Researcher: The target is bacterial peptide methionine sulfoxide reductase MsrA.

Target sequence: MKKEIVVAGGCFWGVQEYYRRLKGVEETRVGYAQGSLENPNYVQVKRQISGHAECVRIVYDTDQITLEQLFDHLFRIIDPTSLNCQGNDVGTSYRTGIYPACAEDEAIARQFVAERQKDYDRPIVTEVERLVCFYDAEQEHQDYLVRHPQGYCHVDFSVMLPQERKA

Starting minibinder sequence: DKEEIIKRIVEVFKESKENKELTFEELREITMDIIDENEDDFTKAAEHEVYKRIKEKYGDDSAELFNEIMNQ

Structure prediction before any mutation:
């Protein structure tokens, strides 16, 4: 069965590329989510007035990967205790989050975060909220690291195990 | 055009480095005025290209000043 989840892990170039490589992930789109400004551009999001976070919308096959596994992968590539900062990127648009579309998935996300708190001395600041909105980012940003493999990336791809990667 | 905006911002940092007359706030204001005038062309990719060129031409300290401006 195909389901969707929206996540924020800082700069969406690296996050998209990580999930694109992951077995069971069928589609990814980068975009802006959870803010109040409609149809934002990059500058509006970057200036922190829009309320949006950089996000990746993930379409996955529930027969190949679970929602909890997708959240585990998110936590491998972020610092979930870092408020509004991942890598070199600072600002509310680079906050971390999990944005489920339904109540069942929200409960799973909240349980996941609650269980992971034991692994951290500082509070987890990754937010869990129902998805309100998602606006596709500019076309040039979609699959950016496929076309520009030397581009900026905060993500360490070596945290993905070989058996987790697409064949 | 995206290349023109990139070049304009890089030139501001060149002037700041060579003249040493710009305060951080002056540098930020000039940089952001250029960006705000060109919102449709100043994409995420353009920002990272500016950072790369400033680092290559004027060093890490100058590139970090640009990064500080963009992270406000």
């Amino acid at each position: 069965m195909k389901k969707e989840i929206v996540v924020a892990g800082g700069c969406f170039w690296g996050v998209q590329e990580y999930y694109r490589r992951l077995k069971g992930v069928e589609e990814t789109r980068v975009g802006y989510a959870q803010g109040s400004l409609e149809n934002p551009n990059y500058v509006q999001v970057k200036r922190q007035i829009s309320g949006h976070a950089e996000c990746v919308r993930i379409v996955y096959d529930t027969d190949q990967i679970t929602l909890e596994q997708l959240f585990d992968h998110l936590f491998r590539i972020i610092d979930p205790t870092s408020l509004n900062c991942q890598g070199n990127d600072v600002g509310t648009s680079y906050r971390t989050g999990i944005y489920p579309a339904c109540a069942e998935d929200e409960a799973i996300a909240r349980q996941f975060v609650a269980e992971r708190q034991k692994d951290y001395d500082r509070p987890i600041v990754t937010e869990v909220e129902r998805l309100v909105c998602f606006y596709d980012a500019e076309q040039e940003h979609q699959d950016y690291l496929v076309r520009h493999p030397q581009g900026y990336c905060h993500v360490d791809f070596s945290v993905m195990l070989p058996q987790e990667r697409k064949a | 055009d995206k290349e023109e905006i990139i070049k304009r911002i890089v030139e501001v940092f060149k002037e700041s480095k060579e003249n040493k007359e710009l305060t951080f706030e002056e540098l930020r204001e000039i940089t952001m005025d250029i960006i705000d005038e060109n919102e449709d062309d100043f994409t995420k990719a353009a920002e990272h290209e500016v950072y790369k060129r400033i680092k290559e031409k004027y060093g890490d300290d100058s590139a970090e000043l640009f990064n500080e401006i963009m992270n406000q």

Modeller: Every structure and outcome here is a computed prediction, with no laboratory measurement behind it.

Researcher: After the swap E39F, does the binder attach to the target better than before?

Modeller: No, it is predicted to attach less well. In the binder's second helix, E39 hydrogen-bonds to target N41 and rests against target V43. Phenylalanine keeps the V43 contact but cannot form the hydrogen bond. Either the lost bond or the bulky ring could be responsible, and this mutant alone cannot separate them. The starting design remains the baseline.

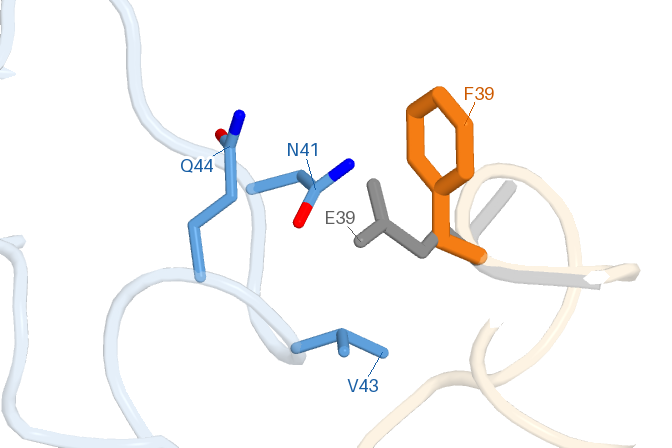
E39F is shown with target N41, V43 and Q44, with the old side chain in gray, the new one in orange and target residues in blue. Dashes in these pictures mark polar contacts in a single prediction; the discussion ignores those that don't recur across predictions.

Researcher: What is the expected affinity change for E56S?

Modeller: None to speak of. Position 56 lies in the binder's third helix, and neither glutamate nor serine makes lasting contact with the target there. That probably explains why shortening the side chain and removing its charge matters so little. The swap is not kept.

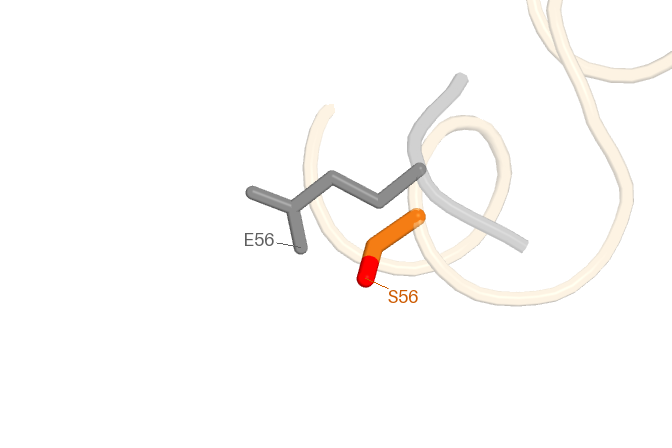
E56S is shown with no target residue near enough to be drawn.

Researcher: How should K2W rank against the baseline?

Modeller: Far below it in predicted binding. K2, in the binder's first helix, forms a salt bridge with target E140. Tryptophan has no positive charge to offer that carboxylate and finds no steady contact of its own. This suggests that the charge pair is valuable, and that a large hydrophobic surface is no substitute here.

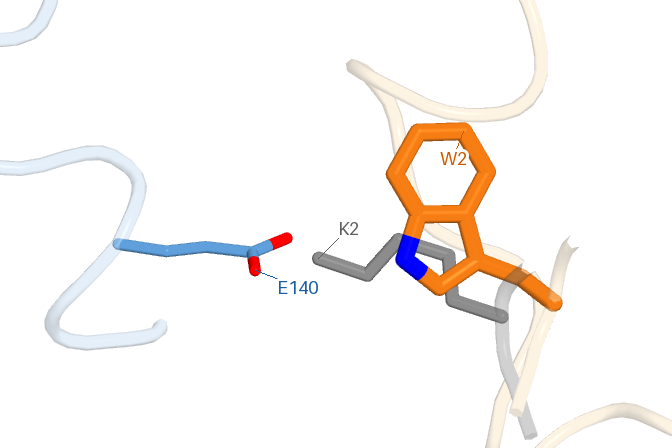
K2W is shown with target E140.

Researcher: Is I35Y likely to harm binding?

Modeller: Yes, the predicted harm is large. I35, in the binder's second helix, sits against target V43, a natural pairing of aliphatic side chains. The mutant cannot be placed reliably on the target, so its contacts are unknown. Tyrosine may be too long for the space isoleucine fills, but that is an inference.

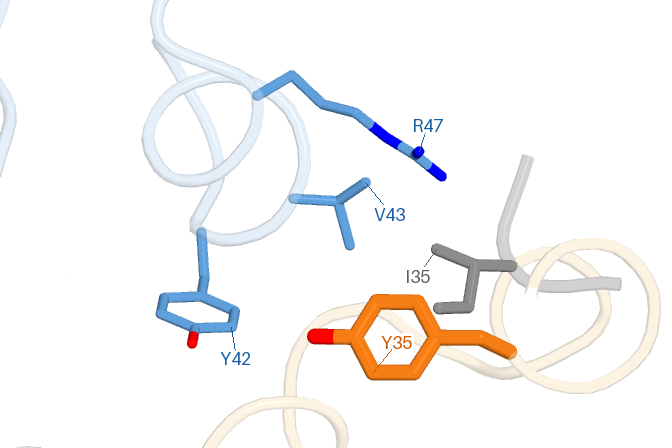
I35Y is shown with target Y42, V43 and R47.

Researcher: Does the E39A mutant still hold onto the target as well as before?

Modeller: Yes, about as well, according to the prediction. Alanine still touches target V43 and gives up the hydrogen bond to target N41. That bond therefore looks dispensable, which points to bulk as the likelier problem with phenylalanine. The baseline keeps E39.

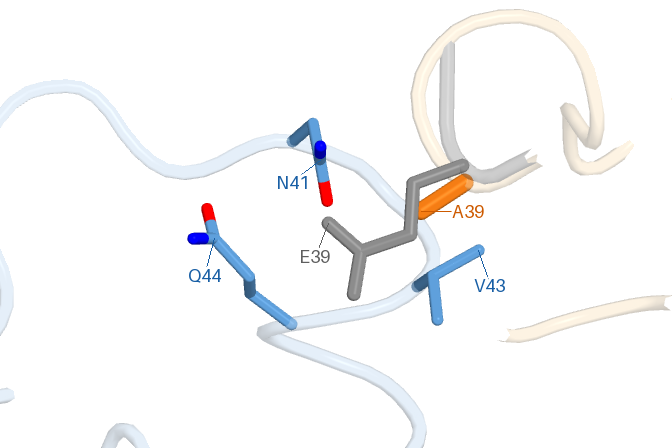
E39A is shown with target N41, V43 and Q44.

Researcher: Does the binder attach better after M32W?

Modeller: Yes, it is predicted to attach better. M32, in the binder's second helix, lies against target R47, and tryptophan keeps that contact while also reaching target K46. Lysine and arginine carry their charges on long hydrocarbon stems, and the broad indole ring plausibly covers more of that surface than methionine can. M32W joins the baseline.

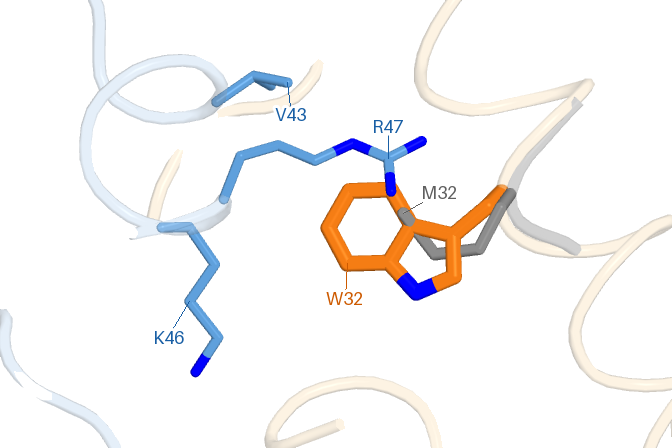
M32W is shown with target V43, K46 and R47.

Researcher: On that baseline, what affinity change is expected for K44E?

Modeller: A predicted decrease. K44, in the binder's third helix, nestles among target C11, F12, W13, Y42 and H141. It forms a salt bridge with target E54, a hydrogen bond to target Y94 and a backbone hydrogen bond with H141.

Glutamate retains the backbone bond and the packing with W13 and Y42, but brings a negative charge close to E54. Turning attraction into repulsion is a likely cause of the decline. Elsewhere, binder E39 gains contacts with target N41 and Q44, and binder F42 with target Y42, without making up the loss.

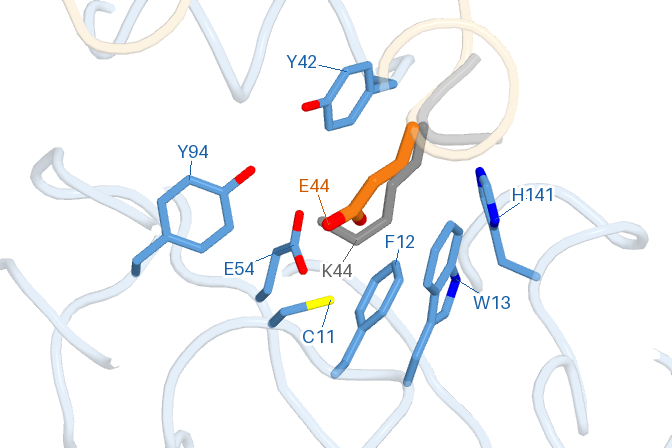
K44E is shown with target C11, F12, W13, Y42, E54, Y94 and H141.

Researcher: Where does H48E rank against the baseline?

Modeller: Far below it in modelled binding. H48, in the binder's third helix, leans on the rings of target W13 and Y152. Glutamate still touches W13 but loses Y152. A flat imidazole probably suits this aromatic surface much better than a carboxylate, which is costly to withdraw from water.

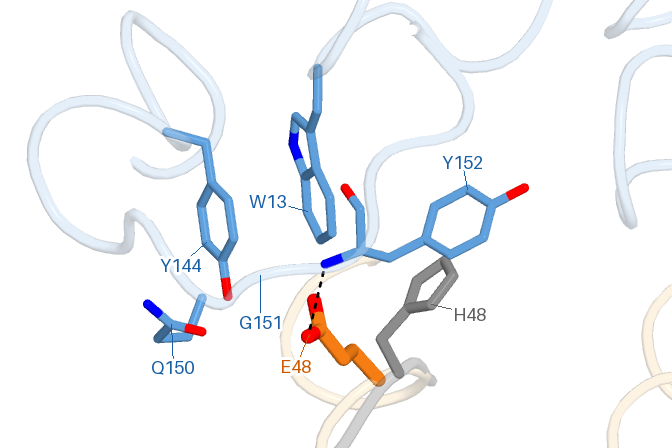
H48E is shown with target W13, Y144, Q150, G151 and Y152.

Researcher: With W32 in the binder, is E39A likely to be harmful?

Modeller: No, it is predicted to be neutral. Again the hydrogen bond to target N41 disappears while the contact with target V43 survives. Having tryptophan further along the helix does not seem to change what position 39 needs, and the swap is not carried forward.

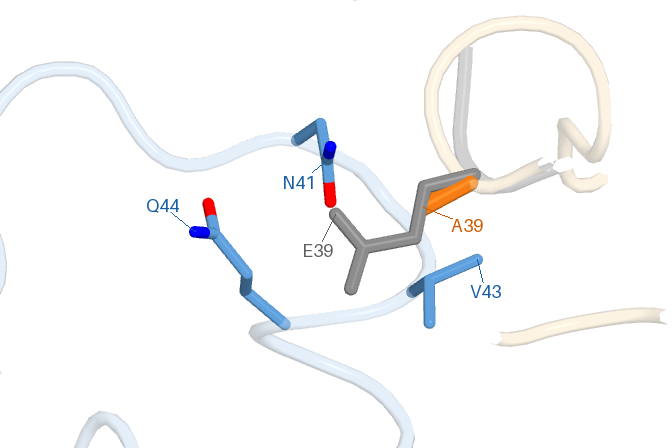
E39A is shown with target N41, V43 and Q44.

Researcher: Does the E39I mutant hold on as well as the baseline?

Modeller: No, it is expected to hold on less well. Like alanine, isoleucine touches target V43 and cannot hydrogen-bond to target N41, so the contacts do not explain the difference. Taken with phenylalanine, it suggests that larger hydrophobic side chains fit poorly here, whereas a small one or a flexible polar one is tolerated.

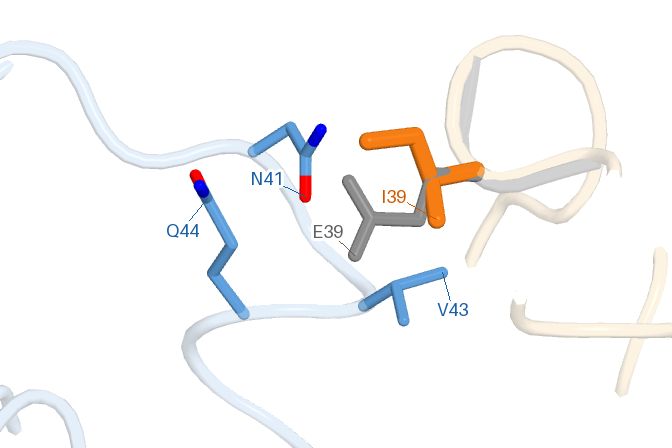
E39I is shown with target N41, V43 and Q44.

Researcher: Does N67R make the binder attach better?

Modeller: Yes, the computed attachment improves. In the current baseline, N67 in the binder's fourth helix only grazes N88, a target loop residue. Arginine settles against N88, probably because its longer side chain spans the gap, although no salt bridge appears. Binder A45 also gains a backbone hydrogen bond with target H141, so the benefit may not be wholly local. The baseline now carries M32W+N67R.

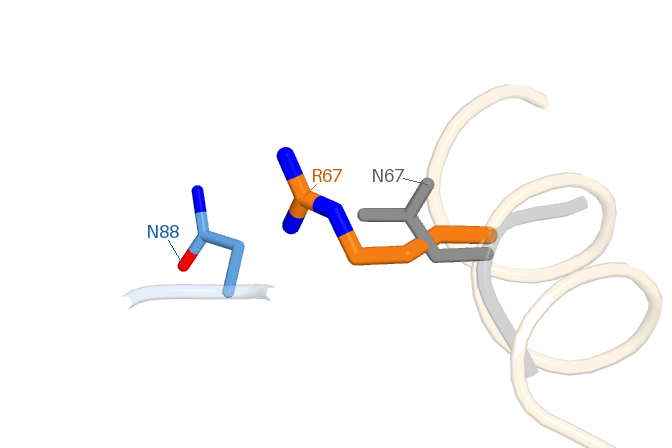
N67R is shown with target N88.

Researcher: What change in affinity is expected from A45R?

Modeller: A large predicted decrease. A45, in the binder's third helix, tucks against target W13 and Y144. Arginine keeps only the Y144 contact, losing both W13 and the backbone bond with target H141. The likely reading is that a methyl group lets the helix approach these rings closely, while a long charged chain gets in the way.

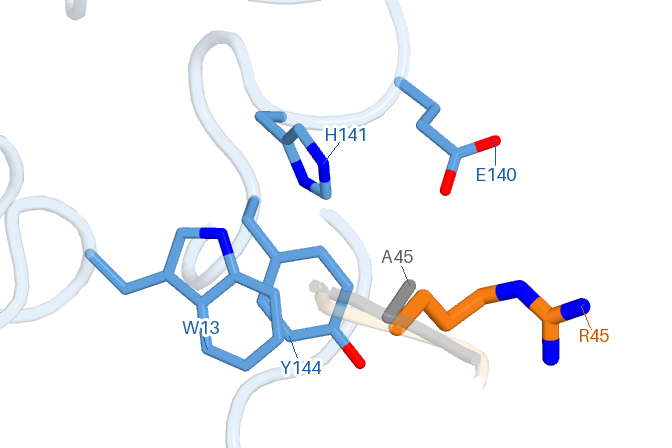
A45R is shown with target W13, E140, H141 and Y144.

Researcher: How does E39A rank when made on the M32W+N67R baseline?

Modeller: Level with it in predicted binding. Here binder E39 only touches target V43, and alanine does the same. The backbone bond between binder A45 and target H141 drops out at no evident cost, hinting that it contributes little. E39 stays.

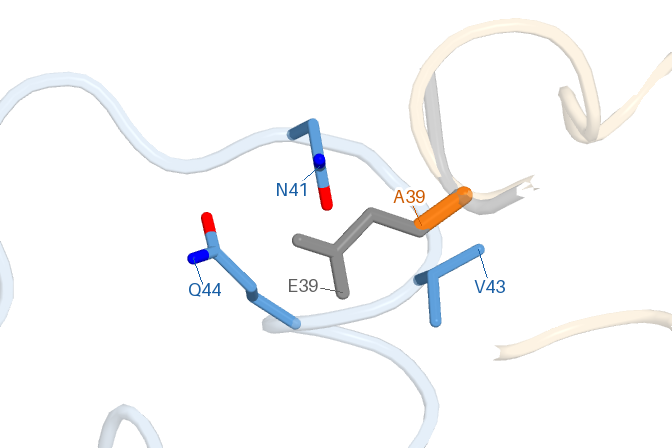
E39A is shown with target N41, V43 and Q44.

Researcher: Is E47P likely to hurt binding?

Modeller: Yes, it is predicted to hurt badly. E47, in the binder's third helix, lies against target Y42, hydrogen-bonds to it and forms a salt bridge with target K46. No trustworthy arrangement of the complex emerges for the mutant. Proline lacks both the carboxylate and the backbone amide hydrogen that a helix uses, so lost interactions and a distorted helix are both plausible causes.

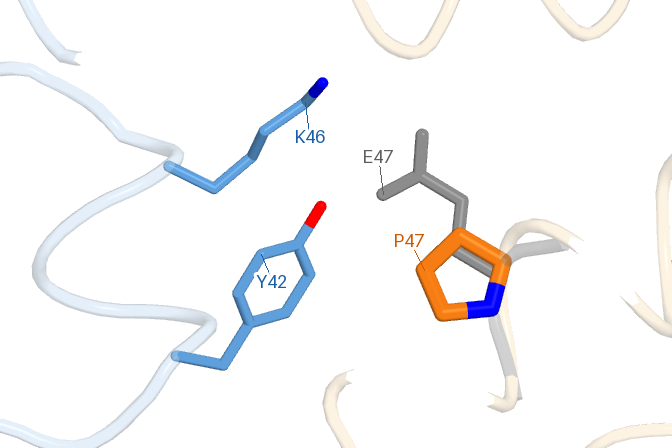
E47P is shown laid onto the earlier design's pose, with target Y42 and K46.

Researcher: Does the K44F mutant keep its hold on the target?

Modeller: No, its modelled hold is far weaker. Phenylalanine touches target C11, W13, Y42 and Y152, but loses the salt bridge with target E54 and the contacts with target F12 and H141.

Its neighbours suffer too: binder E47 stops packing against target Y42, binder H48 leaves target W13, and binder A45 loses its backbone bond. New contacts from binder E39, F42 and N71 to target Q44, Y42 and K46, respectively, do not compensate. Despite its aromatic lining, this pocket seems to favor a slender chain with a positive tip.

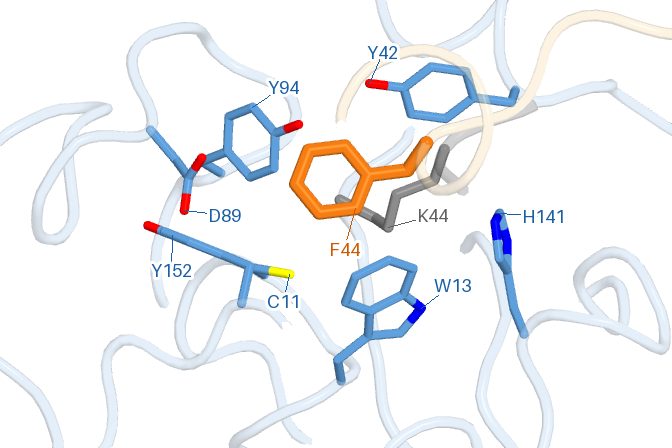
K44F is shown with target C11, W13, Y42, D89, Y94, H141 and Y152.

Researcher: Does the binder attach better with T43H?

Modeller: No, it is predicted to attach far less well. T43, in the loop before the binder's third helix, touches target E140 and hydrogen-bonds to it. Histidine preserves those interactions and also reaches target E138. However, binder E47 no longer packs against target Y42, and binder A45 loses its backbone bond with target H141. The larger ring may nudge the adjoining helix, though the contacts do not fully explain so large a drop.

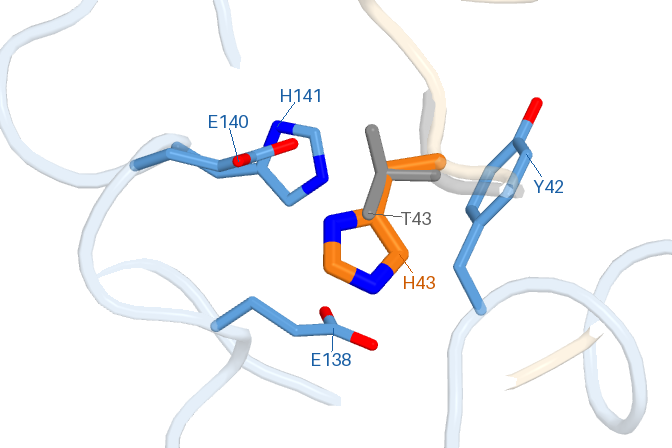
T43H is shown with target Y42, E138, E140 and H141.

Researcher: What is the expected effect of D1G on affinity?

Modeller: Essentially none is predicted. The binder's first residue has no stable target contact as either aspartate or glycine. The backbone bond between binder A45 and target H141 disappears here too, further suggesting that it is marginal. The baseline is unchanged.

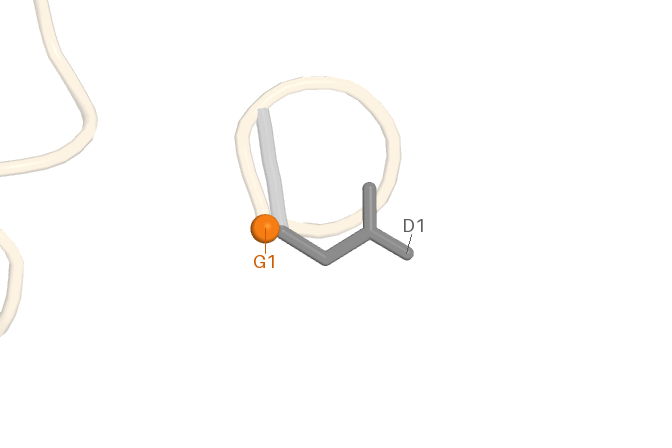
D1G is shown with no target residue near enough to be drawn.

Researcher: How should K44V rank against the baseline?

Modeller: Far below it in computed binding. The mutant's position on the target is too uncertain to read contacts from. Valine is short, branched and uncharged, so it presumably cannot follow lysine past target W13 and Y42 to pair with target E54. That fits the results for glutamate and phenylalanine, which also lack lysine's combination of reach and positive charge.

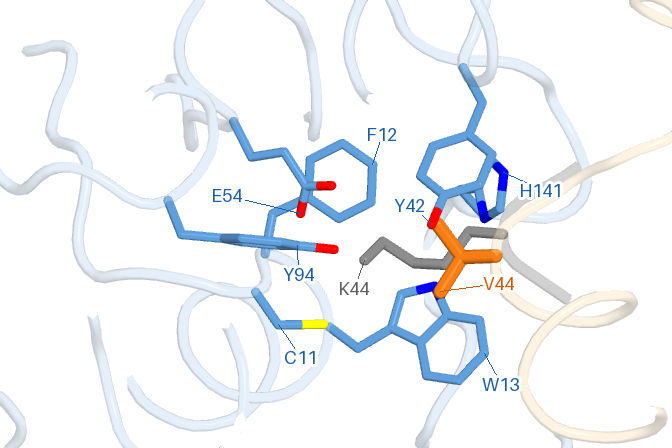
K44V is shown with target C11, F12, W13, Y42, E54, Y94 and H141.

Researcher: Which design is best overall?

Modeller: The one carrying M32W+N67R. It is predicted to bind far better than the starting design, and its interface is modelled with confidence. In this complex, binder W32 rests on target R47 without the earlier contact with target K46, so that contact is an uncertain explanation for its benefit.

Final sequence: DKEEIIKRIVEVFKESKENKELTFEELREITWDIIDENEDDFTKAAEHEVYKRIKEKYGDDSAELFREIMNQ

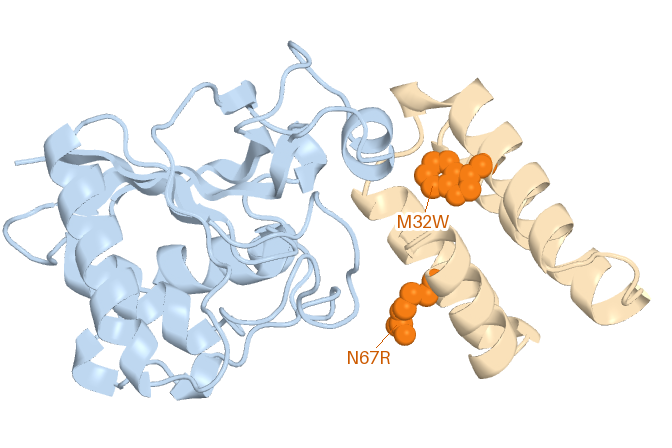
The whole final complex is shown with the target in pale blue, the binder in pale orange and the side chains changed by M32W+N67R as orange spheres.

Researcher: What does this target want from a binder?

Modeller: The predictions favor an interface built around the binder's third helix. At its heart is K44, whose long chain passes the target's aromatic residues to pair with target E54. Around it, they favor a small A45 against target W13 and Y144, the H48 ring against target W13 and Y152, and an acidic, helix-compatible E47 facing target Y42 and K46. Target E140 appears best served by a positive charge at binder position 2 and a compact hydrogen-bonding threonine at 43.

Further out, they favor a broad aromatic side chain at binder position 32 against target R47, an aliphatic one at 35 against target V43, and a long arginine at 67 reaching target N88. Binder D36, F42 and N71 also make contacts, but no swap tests them. Binder positions 1 and 56 tolerate the smaller residues tried, and 39 accepts glutamate or alanine.

In the binder, the predictions argue against acidic or hydrophobic replacements for K44, a carboxylate at 48, proline at 47, tryptophan in place of K2, larger hydrophobic residues at 39, and extra bulk at 35, 43 or 45.